The target is a type II toxin-antitoxin system RelE family toxin from Cytophagales.

Target sequence: MDSGIEPKHYTVQFDETALSDLKSLPKQAQAQILKAAKKLVQLARPSGSRQLKGYEKLYRLRTGDYRIIYAIENDILTVLIVAIGDRKQVYEDLSRRINR

Starting binder: HLYARIFPVSDALVRQAERQGAREDEDAAFDILEEFFDRMDDLYDEYDARAAGAGEEERRRLTAERRRGEQRIYEELKGRLLARLEALRAAQ

Predicted structure:
Amino acid sequence: MDSGIEPKHYTVQFDETALSDLKSLPKQAQAQILKAAKKLVQLARPSGSRQLKGYEKLYRLRTGDYRIIYAIENDILTVLIVAIGDRKQVYEDLSRRINR
Amino acid sequence: HLYARIFPVSDALVRQAERQGAREDEDAAFDILEEFFDRMDDLYDEYDARAAGAGEEERRRLTAERRRGEQRIYEELKGRLLARLEALRAAQ
Repeated sequence: MDSGIEPKHYTVQFDETALSDLKSLPKQAQAQILKAAKKLVQLARPSGSRQLKGYEKLYRLRTGDYRIIYAIENDILTVLIVAIGDRKQVYEDLSRRINR
Repeated sequence: HLYARIFPVSDALVRQAERQGAREDEDAAFDILEEFFDRMDDLYDEYDARAAGAGEEERRRLTAERRRGEQRIYEELKGRLLARLEALRAAQ
């Protein structure tokens, strides 16, 4: 439950795959995604983020045509972004994760 | 695991739609997948709220009820994916 008065700031990190995903996108998309990811610094579950109940501790943040998949590590105030892309790229990634 | 079971169905639709250049059906596959995730998340949130403060027996009953809801969502959305797949095959 988010009270809206929490002063905590999260460190946002990208794993190797997410960095590769980001760099494969047009520059306008990269900027849009980074702007959305910056919201996670102040609130790890902002408006537009939903938990992916079929996956342990994964969340999906939507921004336009793009999705950001991330994990929250509250003990170290860290958000780890693990996948980025349009719907096709992201849901193919999620399919691979659940079938492994 | 219903998340694992719906992906083969949506993948089949995507591949068939790509083969036929049926972009609307490809988009529909992803729309249906996102609806699946959203409705599953909403269902879990509903039952988590109802389970707050509940005893063990009530939690067990709520879990069973939630699982039936999960199956209904899955069957409905799988059906919509399959219907589109069959229509594409019939148009080939």

All structures and outcomes here are computed rather than measured, with each shift in binding reflecting how a structure prediction model judges that variant's interface.

What happens when Glu34, in the binder's second helix, changes to Tyr?

Result: Computed binding goes down sharply. Glu34 forms salt bridges with the target's Arg67 and Arg87, and both packs against and hydrogen-bonds to its Tyr91. The variant cannot be placed reliably, plausibly because a bulky, neutral ring cannot pair with those arginines. The starting design remains the incumbent.

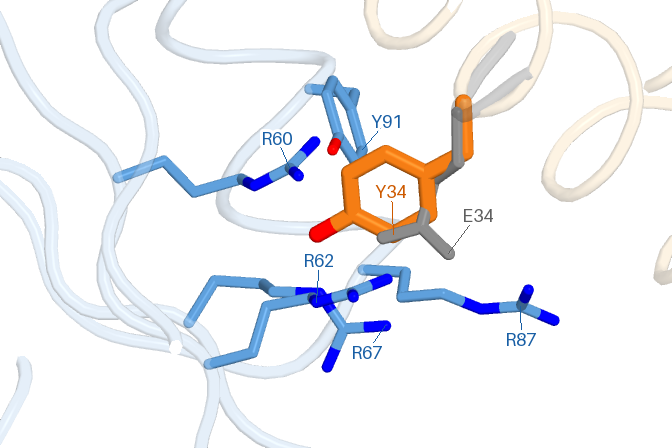
Glu34 to Tyr, overlaid on the earlier pose, with the old side chain gray, the new one orange, and target residues including Arg67, Arg87 and Tyr91 blue. Throughout, dashed lines are the polar contacts of just the one model drawn; a bond that most other predictions lack is treated as absent in the text.

How does Ala4 to Gln, in the binder's first helix, fare?

Result: The change is predicted to diminish binding. Ala4 rests against the target's Ile98, and a longer, polar side chain may suit that greasy contact poorly, though the variant's pose is too uncertain to tell.

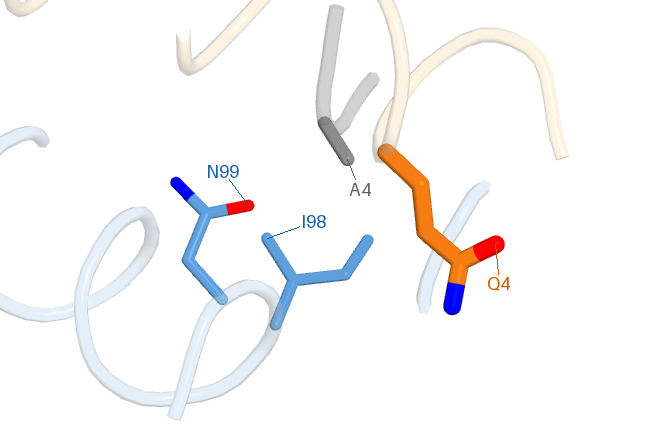
Ala4 to Gln beside the target's Ile98 and Asn99.

Suppose two glutamates in the second helix are shortened, Glu26 to Asp and Glu34 to Asp?

Result: The variant is less likely to bind, by the model. Glu26 only grazes the target's Lys88, while Glu34 engages Arg67, Arg87 and Tyr91. Both charges survive, and without a dependable pose the contacts do not explain the loss.

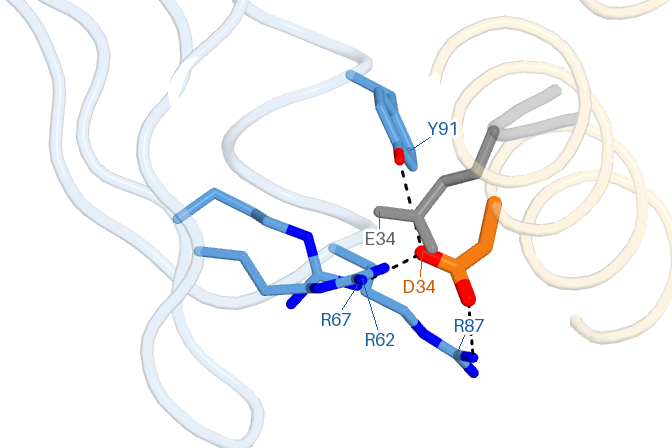
Glu34 to Asp with the target's Arg62, Arg67, Arg87 and Tyr91.

What about the binder's Phe30 to Ile together with Asp31 to Glu?

Result: The pair is predicted to be strongly deleterious. Phe30 lies against the target's Arg87 and Lys88, and Asp31 forms a salt bridge with Arg87. A flat ring may cover those long side chains better than branched Ile does, but no clear pose emerges and either change could be responsible.

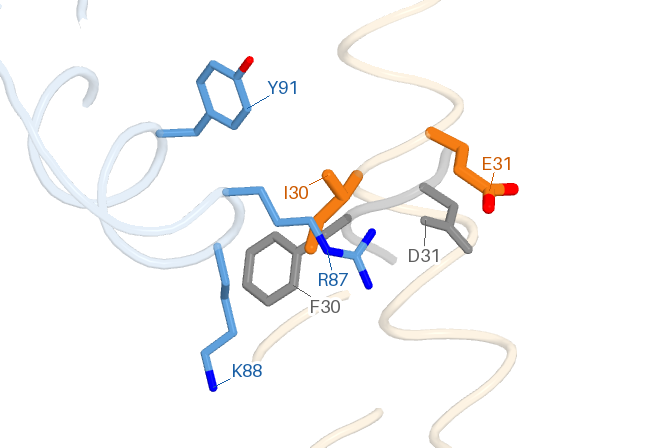
Phe30 to Ile and Asp31 to Glu near the target's Arg87, Lys88 and Tyr91.

Where do Asp27 to Glu and Leu33 to Asp take the binder?

Result: Computed binding falls steeply. Asp27 is only in marginal contact with the target's Arg87, whereas Leu33 packs against Tyr91. Burying a charge against that ring would be costly, which makes Asp33 the likelier cause, although it is not tested alone.

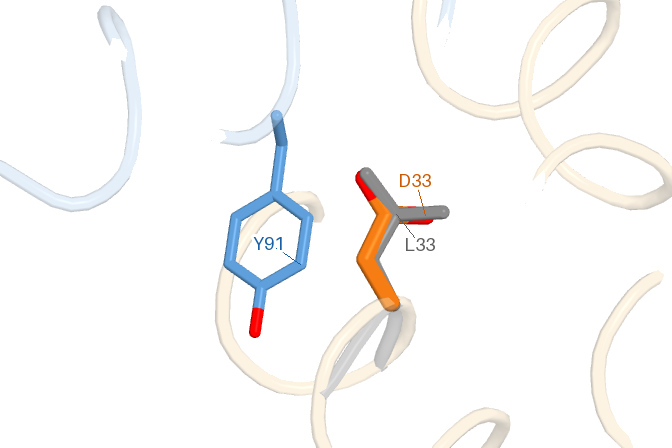
Leu33 to Asp, overlaid on the earlier pose, beside the target's Tyr91.

What follows from changing both helices, with Asp11 to Thr and Tyr44 to Arg?

Result: By the model, this binder is far less likely to bind. Asp11 just brushes the target's Ser95, and Tyr44 leans on Lys53. Arg44 would bring a positive charge to that lysine, so repulsion is a reasonable guess, with no reliable pose to check it against.

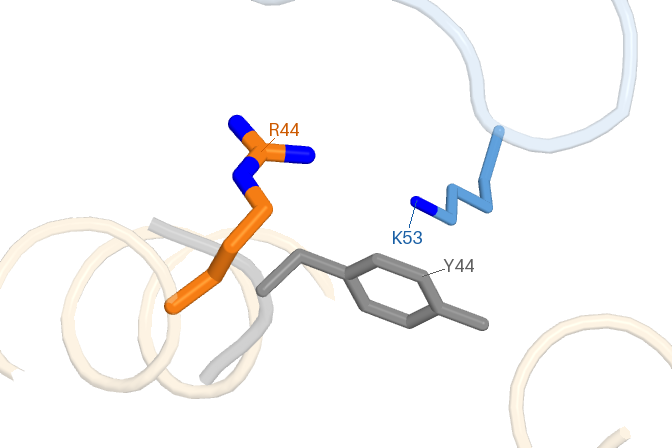
Tyr44 to Arg beside the target's Lys53.

And if the binder takes Glu34 to Asp along with Tyr44 to Asp?

Result: The combination is predicted to be neutral. Asp34 keeps the contacts with the target's Arg67, Arg87 and Tyr91 and adds a salt bridge to Arg60. Asp44 trades packing on Lys53 for a salt bridge to it. Elsewhere, the binder's Asp11 gains a hydrogen bond to Ser95, but its Phe37 shifts from Tyr55 toward Arg60 and its Glu18 nears the like-charged Glu92. Gains and losses may cancel, and the incumbent stays. Evidently the shorter acid can serve at 34, at least in this pairing.

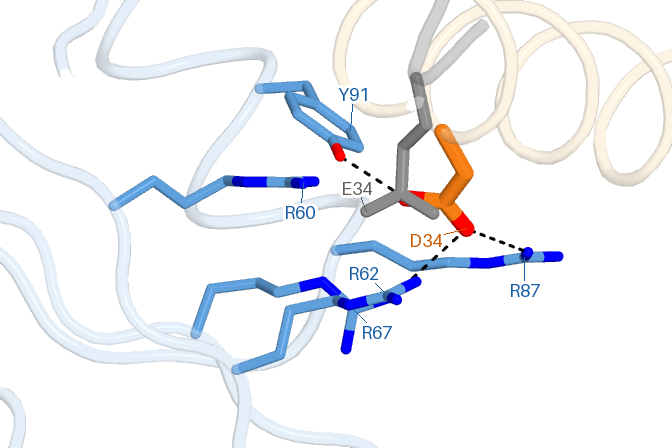
Glu34 to Asp among the target's Arg60, Arg62, Arg67, Arg87 and Tyr91.

How does the binder respond to two aromatic rings, Ala4 to Tyr and Asp38 to Trp?

Result: They are predicted to diminish binding greatly, and the model finds no convincing placement. Trp38 gives up salt bridges to the target's Arg60 and Arg62, while Tyr4 puts a large ring where a methyl group meets Ile98. Lost charge pairing, crowding or both could account for it.

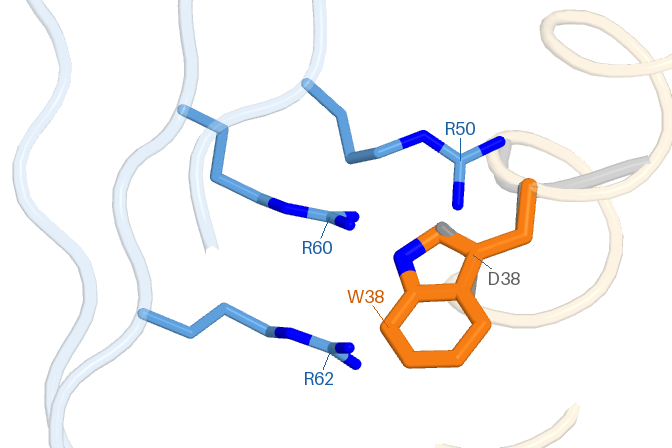
Asp38 to Trp, overlaid on the earlier pose, near the target's Arg50, Arg60 and Arg62.

What do Asp31 to His and Asp42 to Asn, both in the second helix, do?

Result: Computed binding drops a long way. The aspartates pair with the target's Arg87 and Arg50 respectively. Their replacements are polar but essentially uncharged, and the pose becomes uncertain, suggesting that negative charge matters at one or both sites.

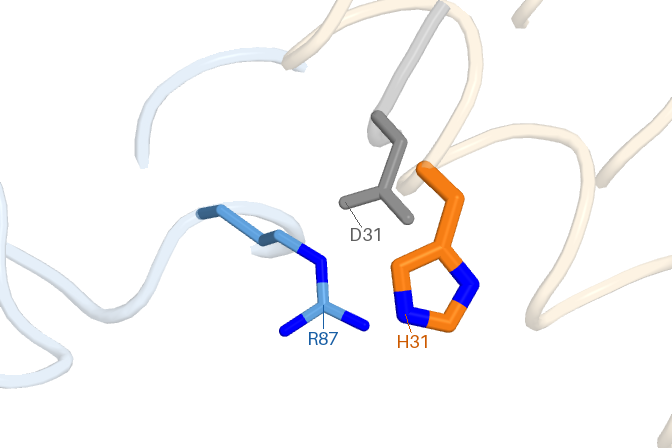
Asp31 to His beside the target's Arg87.

Now consider the binder's phenylalanines: what comes of Phe7 to Asp with Phe37 to Met?

Result: The prediction is severely deleterious. Phe7 sits against the target's Tyr91, Leu94, Ser95 and Ile98, and Phe37 against Leu52, Tyr55 and Tyr91. Asp is a poor match for a largely hydrophobic patch, and Met lacks the ring's broad face. Both could contribute to the lack of a settled pose.

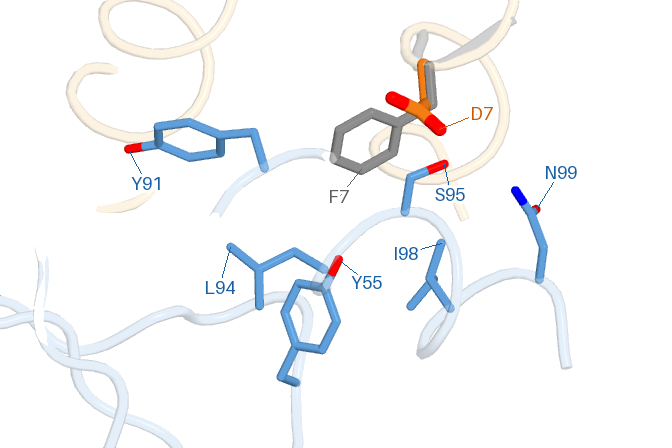
Phe7 to Asp, overlaid on the earlier pose, with target residues including Tyr91, Leu94, Ser95 and Ile98.

What is the effect of Glu34 to Thr plus Asp48 to Trp in the second helix?

Result: The variant is much less likely to bind, by the model. Asp48 hardly reaches the target's Lys53, but Thr34 removes the charge facing Arg67 and Arg87. This echoes Glu34 to Tyr, though Trp48 may share the blame.

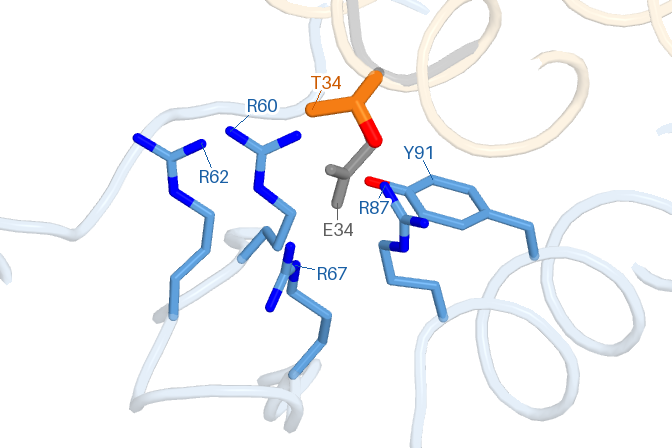
Glu34 to Thr, overlaid on the earlier pose, with target residues including Arg67, Arg87 and Tyr91.

How does the binder do with Asp11 to Gln and Asp41 to Glu?

Result: Computed binding goes up. Gln11 hydrogen-bonds to the target's Ser95, which Asp11 only skims. Glu41 retains the salt bridge to Arg50 and the packing on Arg50 and Lys53, and now also lies against Gln51 and hydrogen-bonds to its backbone. Extra reach probably helps, though the credit cannot be divided. This variant becomes the incumbent.

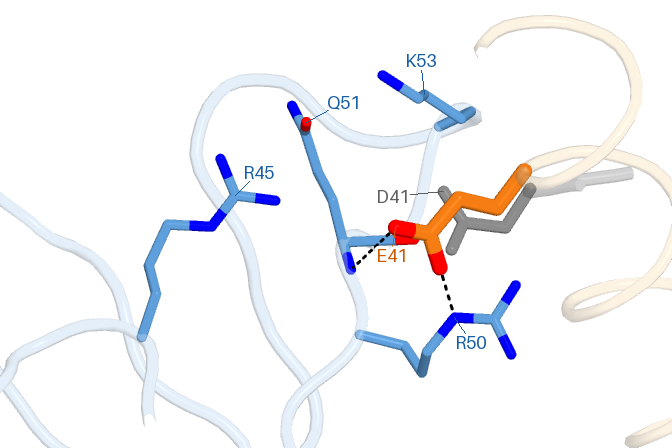
Asp41 to Glu with the target's Arg45, Arg50, Gln51 and Lys53.

On that background, what do His1 to Asn, at the binder's tip, and Asp27 to Arg bring?

Result: Together they are predicted to boost binding. Asn1 settles against the target's Ile98, which His1 only grazes. Arg27, however, forfeits the salt bridge that Asp27 makes with Arg87 in the incumbent. The binder's Asp45 gains a salt bridge to Arg50, while its Asp38 loses contact with that arginine and its Tyr3 loses a hydrogen bond to the Gly54 backbone. These mixed contacts do not clearly explain the gain. Both changes carry forward.

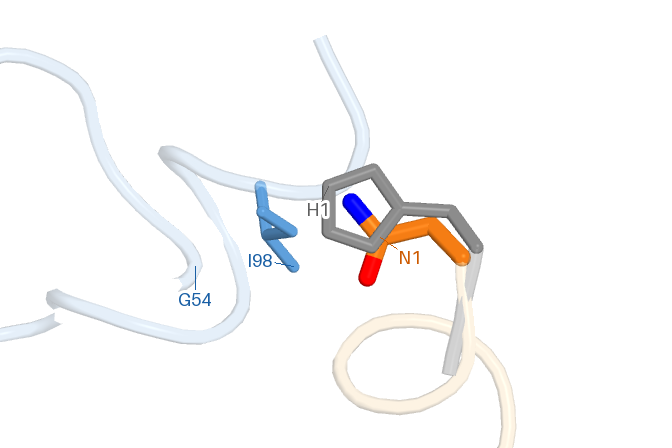
His1 to Asn near the target's Gly54 and Ile98.

Does Ser10 to Gln, in the first helix, make a difference?

Result: It is predicted to be beneficial. Neither side chain has a lasting contact with the target, but the binder's Phe30 now also packs against the target's Tyr91. Gln generally favors helices more than Ser does, so the effect may be indirect. Gln10 joins the incumbent.

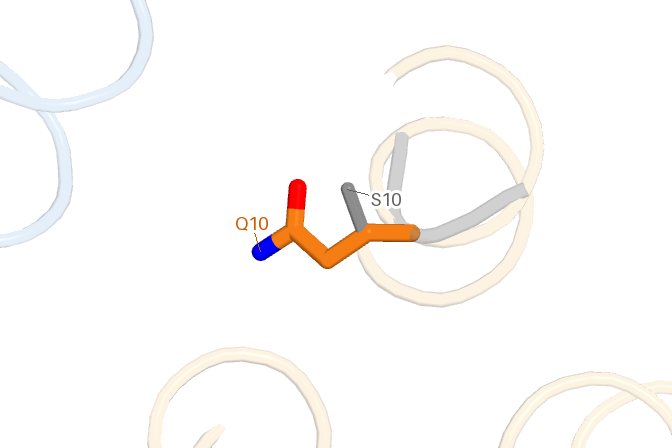
Ser10 to Gln, with no target residue close enough to draw.

What if the binder's rings are exchanged, Phe30 to Tyr and Tyr44 to Phe?

Result: Computed binding holds about level, so the incumbent stands. Tyr30 covers the target's Arg87, Lys88 and Tyr91 as Phe30 does, and Phe44 still leans on Lys53. The rings seem to make these contacts with or without a hydroxyl.

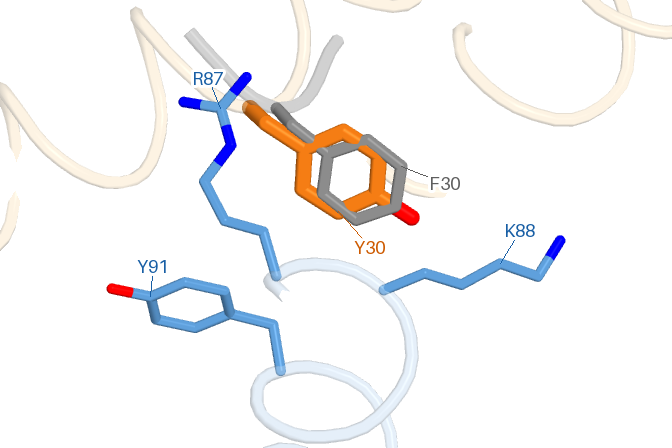
Phe30 to Tyr against the target's Arg87, Lys88 and Tyr91.

How about Arg19 to Ala, in the first helix?

Result: The change is predicted to be neutral and is not kept. That fits a position where neither residue has sustained contact with the target.

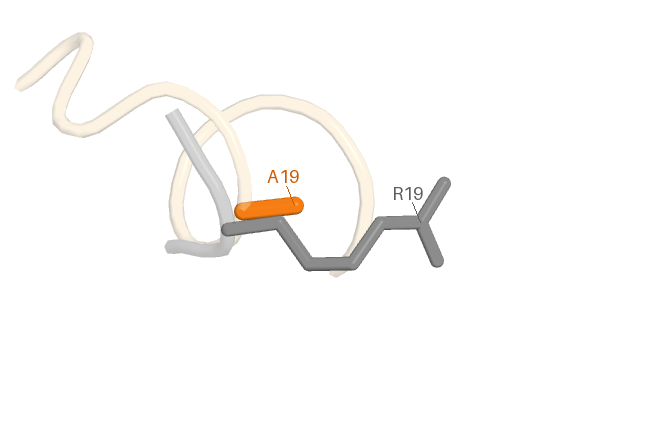
Arg19 to Ala, with no target residue near enough to show.

What happens with the binder's Phe30 to Ile and Glu34 to Met?

Result: Computed binding plunges, and no trustworthy pose remains. Ile30 removes the ring lying on the target's Arg87, Lys88 and Tyr91, and Met34 cannot form salt bridges with Arg67 and Arg87. Either loss might suffice.

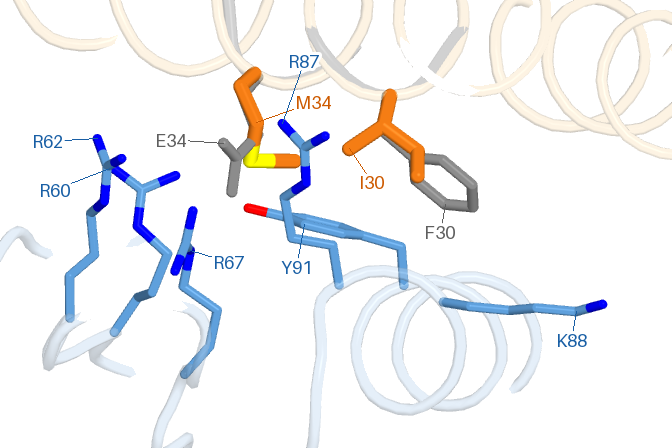
Glu34 to Met and Phe30 to Ile, overlaid on the earlier pose, with target residues including Arg67, Arg87, Lys88 and Tyr91.

The incumbent is therefore the best design overall, carrying His1 to Asn, Ser10 to Gln, Asp11 to Gln, Asp27 to Arg and Asp41 to Glu. It has a confidently modelled interface and is predicted to bind far better than the starting binder.

Final binder: NLYARIFPVQQALVRQAERQGAREDERAAFDILEEFFDRMEDLYDEYDARAAGAGEEERRRLTAERRRGEQRIYEELKGRLLARLEALRAAQ

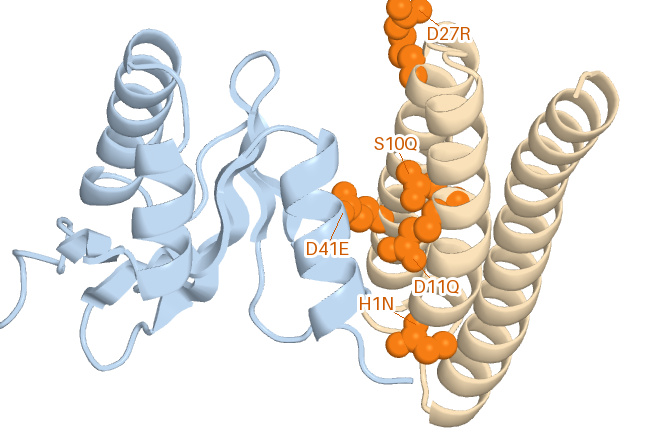
The final complex, with the target pale blue, the binder pale orange, and side chains that differ from the start as orange spheres.

What, then, does this target want from a binder? The predictions favor acids facing its basic residues. The clearest case is binder position 34, where Glu, or Asp in one pairing, meets Arg67, Arg87 and Tyr91. Around it, the binder's Glu18 pairs with Lys88, Asp31 with Arg87, Asp38 with Arg60, and Glu41, Asp42 and Asp45 with Arg50.

They also favor hydrophobic cover for the target's Tyr91 and its neighbors, supplied by Phe7, Leu33, Phe37 and an aromatic ring at 30, with small Ala4 against Ile98. At the edges, Gln11 reaches Ser95, and position 44 accepts a ring or an acid beside Lys53. Gln10 is favored without touching the target.

The predictions argue against a neutral residue at 34 and a larger one at 4. Less firmly, because these changes come in pairs, they also disfavor removing the acids at 31, 38 and 42, putting a charge at 7 or 33, placing Ile at 30, or facing the target's Lys53 with Arg44.